The target was a MarR family protein from Bacillota.

Target sequence: MLQSGNFIRLQESFTELIKNYRETYRSSMLDELEWSDLTFKQFVYLDTILKMNKPTYSEIAKKFNITKPSVTAMVNKLIGLGYLERVQSVDDRRVYHISVGAKGRIMLAIEHNSVTGFAQQITSSLTEAEATTYIALTKKINAQYIPKKN

Starting binder: SESEEENDEEMELLFIVFYLLKIQIAILESMKKERDEKIKNGEKLSEEEKKMYKEIEEVMEEMKEKIKEVYKELFELVKKDDEDDDDDDDD

Predicted complex (target, then binder):
Amino acid sequence: MLQSGNFIRLQESFTELIKNYRETYRSSMLDELEWSDLTFKQFVYLDTILKMNKPTYSEIAKKFNITKPSVTAMVNKLIGLGYLERVQSVDDRRVYHISVGAKGRIMLAIEHNSVTGFAQQITSSLTEAEATTYIALTKKINAQYIPKKN
Amino acid sequence: SESEEENDEEMELLFIVFYLLKIQIAILESMKKERDEKIKNGEKLSEEEKKMYKEIEEVMEEMKEKIKEVYKELFELVKKDDEDDDDDDDD
């Protein structure tokens, strides 16, 4: 009877949840440091490069399956912003190894801690019955959040 | 252009899906941690608590697999965005 109305309310609730996460936990920590947030594309580069552990430009280009000039442009932009560092190879002066610098590691830690802190606050506000219901609802919702990619 | 607007919309959607999954996984991990502390302290879980603990683990594993799919989509969007930018040369 109220299924479509409840569906709209649920969509609005998820949008509000993400907004509250960004405004309450992530933005507050960044404001205290007087830092700008990462774009999602910048985050993808930063997180991926950290996981690759000091890759070269060519290795990054292969990972993303894009041209080396395109990787160079983005990586050098992130170096200019202070998130990435490069070190010239001792064995080949044409080769640079890219690593996540201190500012970049702090930014990634803020992302992790913000998500964890937000989750802990939500969990601590739930009763046992509410937690059981949340798990059941989460199973239903996950069938709806498969990324749409044709 | 319309192609650039479609990529921006896809990136925003993927951003939302990514963080929904990350937040949900973190909530489930927090619930699991409460049970782990009970076990560590020598407390017994009821049959209902054992079932809930098992469900948490199952849902978390399913969501972690979806995170992998989200990363695949992110790499494709980064590649697609780069290809579109390469053609914005001088007139």

Every structure and binding effect here, however plausible, was computed rather than measured.

## Variant 1

We began with V70->G and D82->R in the binder's second helix. V70 had no lasting contact with the target, while D82 rested against target I66 and hydrogen-bonded to S70.

The result was a large predicted loss, and the starting binder remained the parent sequence. The variant could not be placed reliably on the target, leaving no contacts to interpret. Glycine may have weakened the helix, or arginine may have been repelled by nearby target K41.

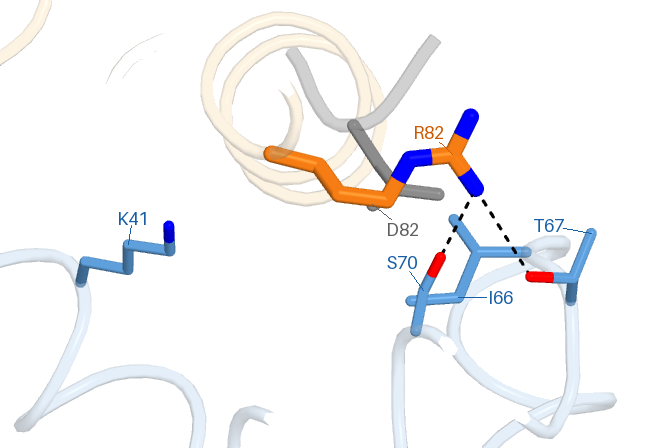
D82->R beside target K41, I66, T67 and S70, with the old side chain gray, the new one orange and target residues blue. Throughout, dashed lines are the polar contacts of just the one model drawn; the text counts only contacts that most of the models share.

## Variant 2

Next came M31->F and V59->I. In the binder's first helix, M31 lay against target A131, Y134 and I135; in the second, V59 touched target K139.

This was a better predicted binder, and it became the parent sequence. F31 kept methionine's partners and added target T123, while I59 stayed against K139. The aromatic ring plausibly covered this largely nonpolar patch more fully, although isoleucine's greater size and helix preference could also have contributed.

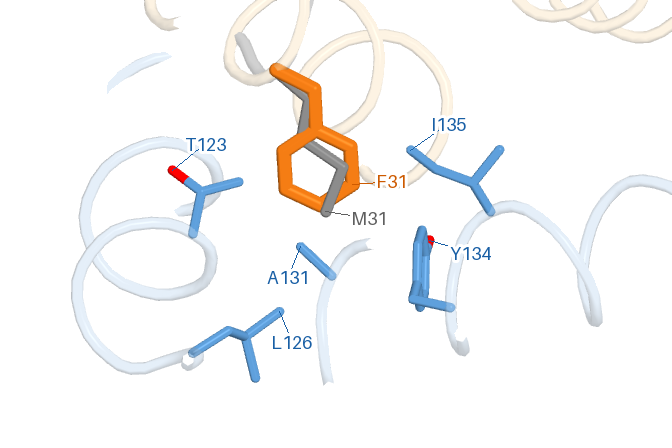
M31->F among target T123, L126, A131, Y134 and I135.

## Variant 3

D86->E lengthened a side chain in the binder's acidic tail that had no regular partner on the target.

The predicted effect was neutral, so the parent sequence stood. E86 only grazed target T67, and keeping the same charge at the edge of the interface probably changed little.

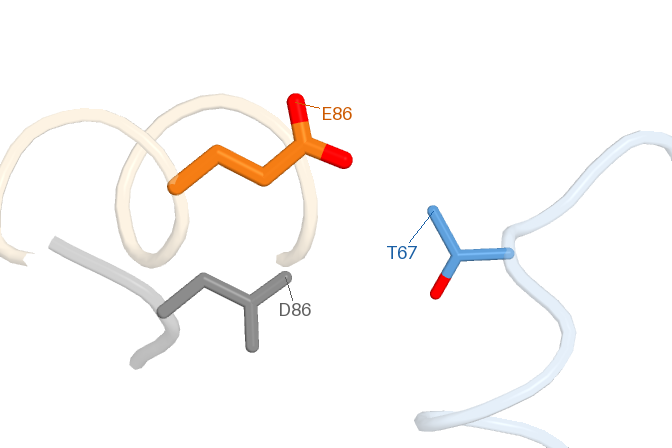
D86->E near target T67, with the old binder overlaid on the new pose.

## Variant 4

Back in the first helix, K22->R accompanied S30->N. Binder K22 had formed a salt bridge with target E111, and S30 had touched target T123.

The pair was predicted to stabilize the complex, and both were carried forward. R22 kept the salt bridge and also leaned on target V115, while N30 hydrogen-bonded to target Q120 and T123. Both new side chains offered more reach and more hydrogen-bonding groups, so either could have been responsible.

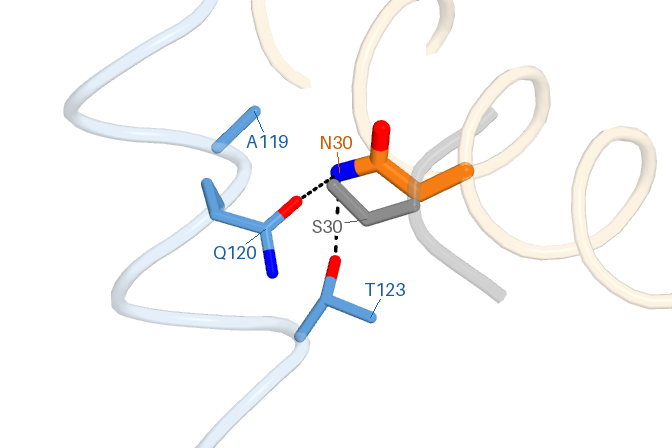
S30->N beside target A119, Q120 and T123.

## Variant 5

What about removing two negative charges, through E55->T and D82->I? In this parent sequence, E55 only brushed target K139, and D82 formed a salt bridge with target K41.

Predicted binding hardly moved, and neither replacement was kept. T55 settled against K139, and I82 against target Y45, F64 and I66. The new hydrophobic contacts may simply have offset the lost salt bridge.

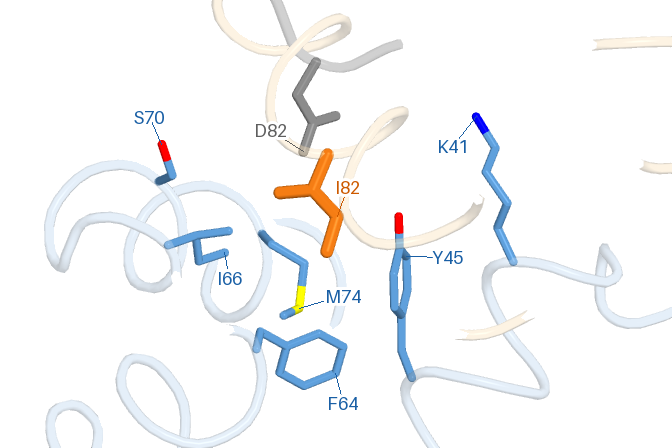
D82->I with target residues including K41, Y45, F64 and I66.

## Variant 6

L28->Q put a polar amide in place of a binder leucine that had made only glancing contact with target I135.

It was expected neither to help nor to hurt, and leucine stayed. Q28 skimmed target Y134, I135 and T138. Neither side chain engaged the target closely, which probably explains the tolerance.

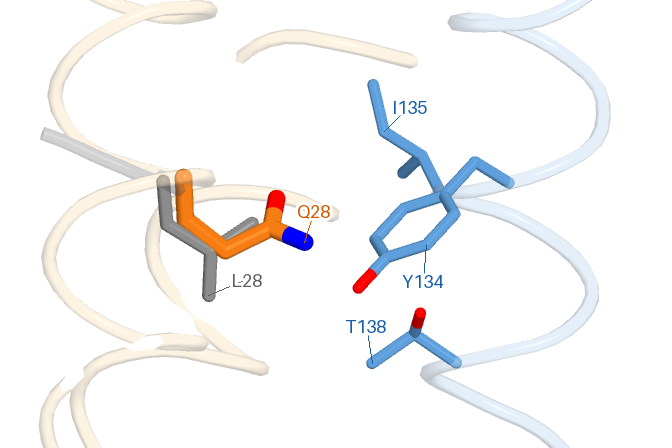
L28->Q near target Y134, I135 and T138.

## Variant 7

Two binder phenylalanines changed together in F31->V and F75->Y. The first had covered target T123, A131 and I135, and the second target V44 and F64.

There was no clear predicted gain or loss, so the parent sequence was retained. The smaller V31 scarcely reached A131 and I135. Y75 kept the old ring's partners, added target K63 and hydrogen-bonded to target T48. A loss at one site may have cancelled a gain at the other, but neither replacement was tried alone.

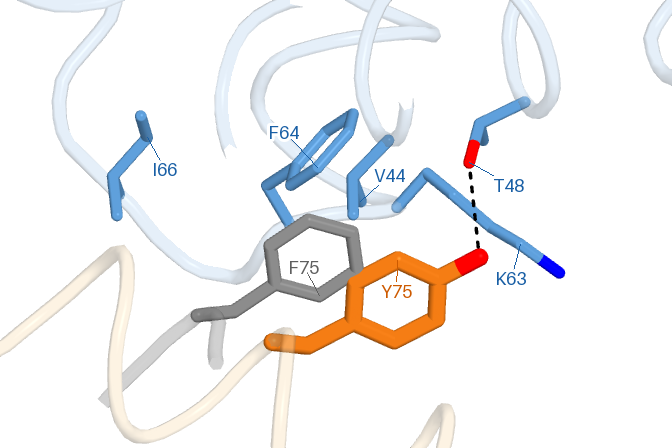
F75->Y among target V44, T48, K63, F64 and I66.

## Variant 8

L74->I moved the branch point of a binder side chain that sat against target F40 and V44.

The predicted effect was positive, and I74 entered the parent sequence. It touched the same two residues, so its contacts did not explain the result. Elsewhere, binder E55 regained a salt bridge with target K139 and binder F31 again met target Y134, while other contacts disappeared. A subtle adjustment in fit was one possibility.

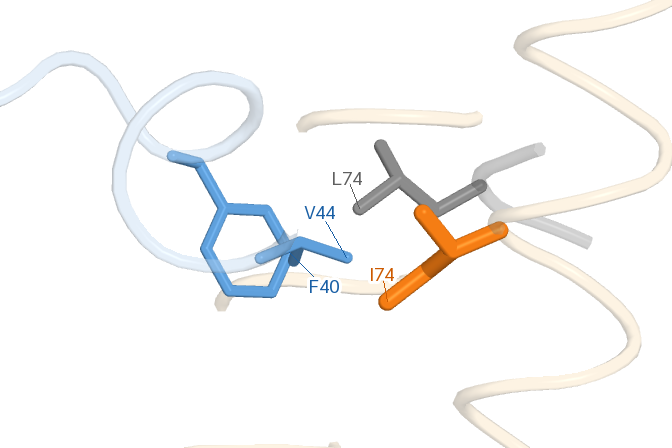
L74->I against target F40 and V44.

## Variant 9

With A26->S, we added a hydroxyl to a small binder residue that rested on target T116.

Predicted binding was essentially unchanged, and alanine remained. S26 lightly touched target V115, T116 and A119, apparently without finding a hydrogen-bond partner there.

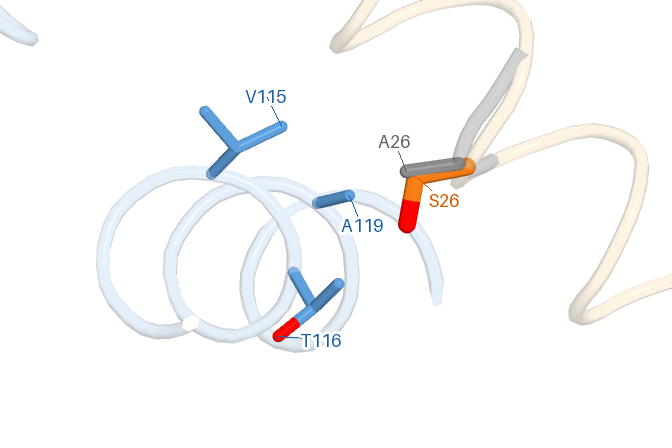
A26->S beside target V115, T116 and A119.

## Variant 10

Here I27->M was paired with another look at D86->E. Binder I27 had nestled among target A119, I122 and Y134, whereas D86 still lacked a consistent contact.

The variant came out level with the parent sequence in predicted binding and was set aside. M27 met the same three residues, and E86 again grazed target T67. The patch around position 27 seemed to accept either hydrophobic shape.

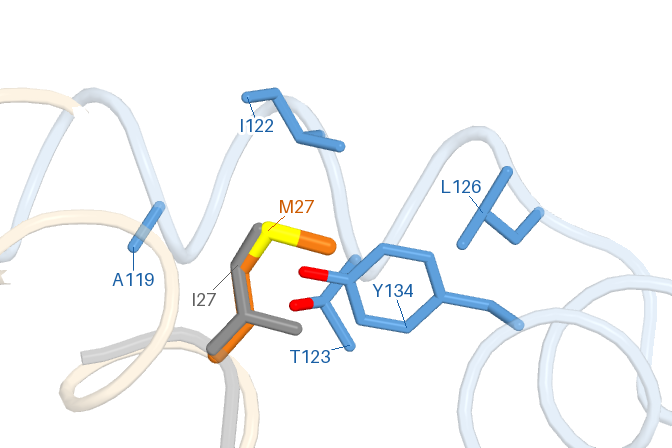
I27->M among target A119, I122, T123, L126 and Y134.

## Variant 11

A26->S then returned alongside M11->I. In the parent sequence, M11 lay against target F40 and A26 against target T116.

This was a poorer predicted binder, and both replacements were dropped. I11 hardly reached F40, and S26 only brushed target T116 and A119. Because A26->S alone had been neutral, M11->I was the likelier cause, perhaps because branched isoleucine lacked methionine's flexible reach.

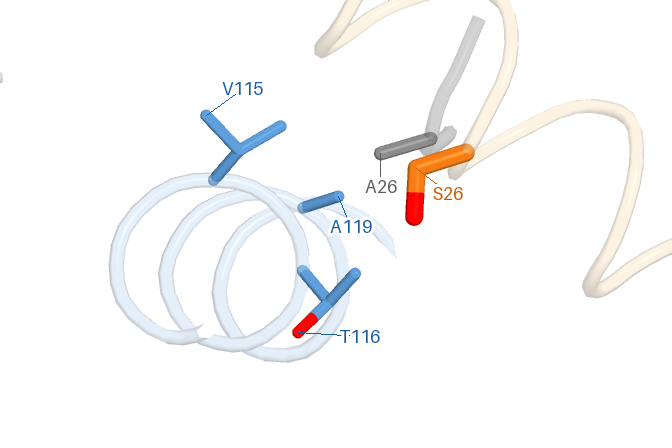
A26->S in this variant, near target V115, T116 and A119.

## Variant 12

Both L14->D and E55->K altered charge. Binder L14 had been in light contact with target F40, and E55 had lain against target K139, forming a salt bridge.

Together they were predicted to destabilize the complex severely, so the parent sequence stood. D14 remained at the edge of F40, while K55 lost the bridge and only skimmed target I135. Threonine at position 55 had been tolerated in an earlier pair, so losing the acid was probably not the whole story. Repulsion from K139, a carboxylate beside nonpolar F40, or both could have added to the cost.

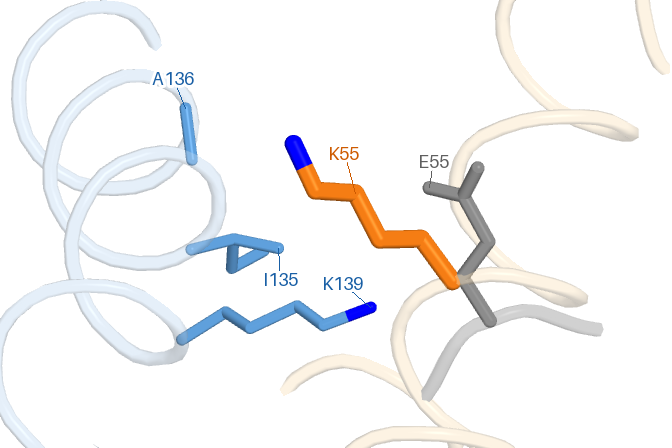
E55->K near target I135, A136 and K139.

## Variant 13

F15->G removed a binder side chain that contacted target I18, R22 and F40.

The replacement was expected to hurt, and phenylalanine stayed. G15 retained only a trace of contact with F40, and binder E12 lost its salt bridge to target R22. The likely cost was lost packing, possibly compounded by glycine's flexibility within a helix.

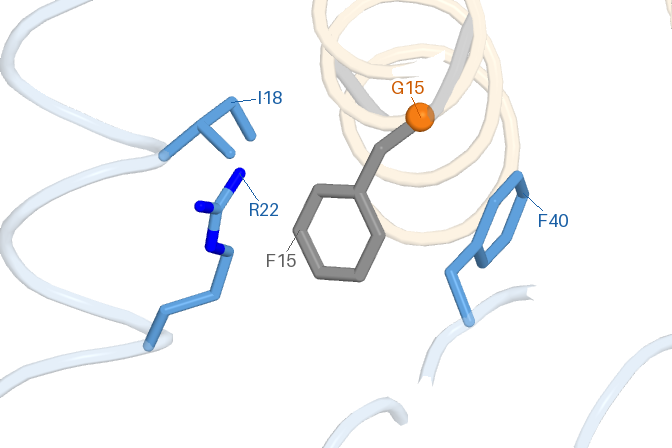
F15->G beside target I18, R22 and F40.

## Variant 14

We stayed in that region for F15->Y and F18->L. Binder F15 had touched target I18, R22 and F40, and binder F18 had met target F40 and F43.

The predicted effect was negative, and neither was adopted. Y15 preserved all three contacts, but L18 no longer reached F43, and binder Y19 lost its hydrogen bond to target R26. Reduced aromatic packing was a reasonable explanation, though a penalty from the added hydroxyl could not be excluded.

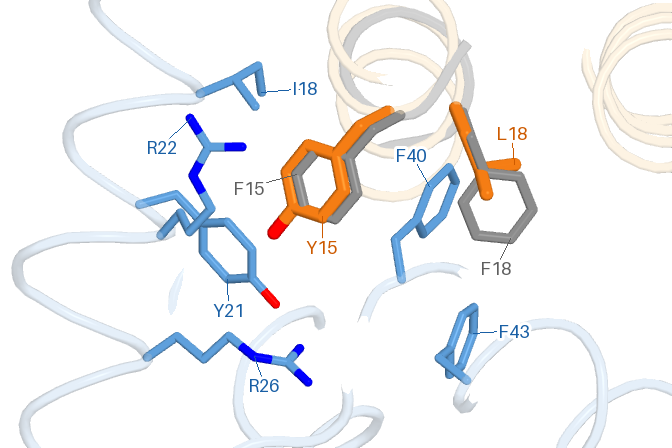
F15->Y and F18->L with target I18, Y21, R22, R26, F40 and F43.

## Variant 15

Y19->K and I56->W changed one position in each binder helix. Y19 had contacted target I18, Y21, F40, E111 and V115, with hydrogen bonds to R26 and E111. I56 had rested on target I135.

A large predicted loss followed, leaving the parent sequence in place. K19 hydrogen-bonded to Y21 and formed a salt bridge with E111, while W56 met target E128 and hydrogen-bonded to T132. The whole binder shifted, however, separating its F15 from target I18 and R22, and its L20 from target F14. Losing tyrosine's broad packing, accommodating bulky tryptophan, or both may have displaced it.

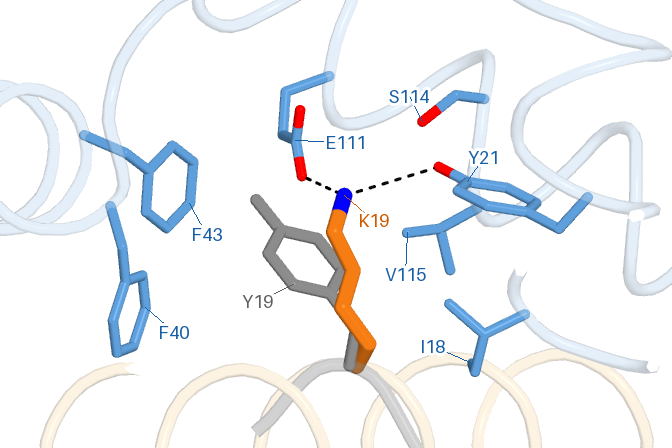
Y19->K with target residues including I18, Y21, F40, E111 and V115.

## What the predictions favored

The best design was variant 8, a far better predicted binder than the start. It carried M31->F, V59->I, K22->R, S30->N and L74->I.

Final sequence: SESEEENDEEMELLFIVFYLLRIQIAILENFKKERDEKIKNGEKLSEEEKKMYKEIEEIMEEMKEKIKEVYKEIFELVKKDDEDDDDDDDD

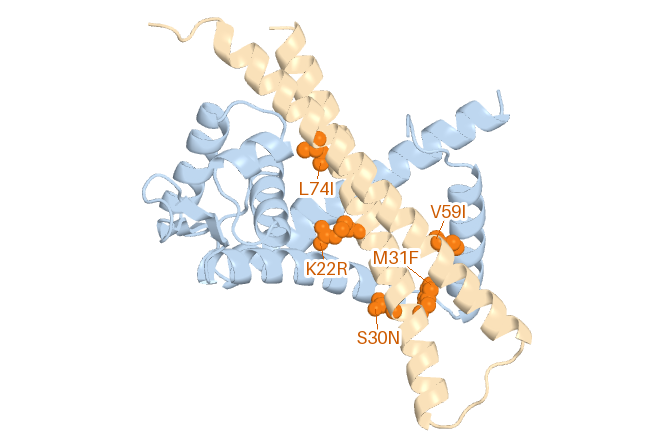
The final complex, with the target pale blue, the binder pale orange and side chains that differ from the start as orange spheres.

So what did this target want from a binder? Along the first helix, the predictions favored aromatic residues at 15, 18 and 19, covering target I18, Y21, F40 and F43, flanked by a flexible methionine at 11 and leucine at 20. Farther along, they favored a hydrophobic side chain at 27 and phenylalanine at 31, near target Y134. Binder R22 and N30 supplied polar partners for target E111, Q120 and T123. The replacements at 22, 30, 31 and 59 arrived in pairs, so their individual value remained uncertain.

On the second helix, the favored design placed isoleucines at 56, 59 and 74, against target I135, K139 and the F40 and V44 patch respectively, with binder E55 also facing K139. Binder positions 26, 28 and 86 tolerated the replacements tried.

The predictions argued against stripping the ring from binder position 15 and, less directly, against shortening 11. Paired replacements also cast suspicion on losing the rings at 18 or 19, an acid at 14, positive charge at 55 or 82, tryptophan at 56 and glycine at 70.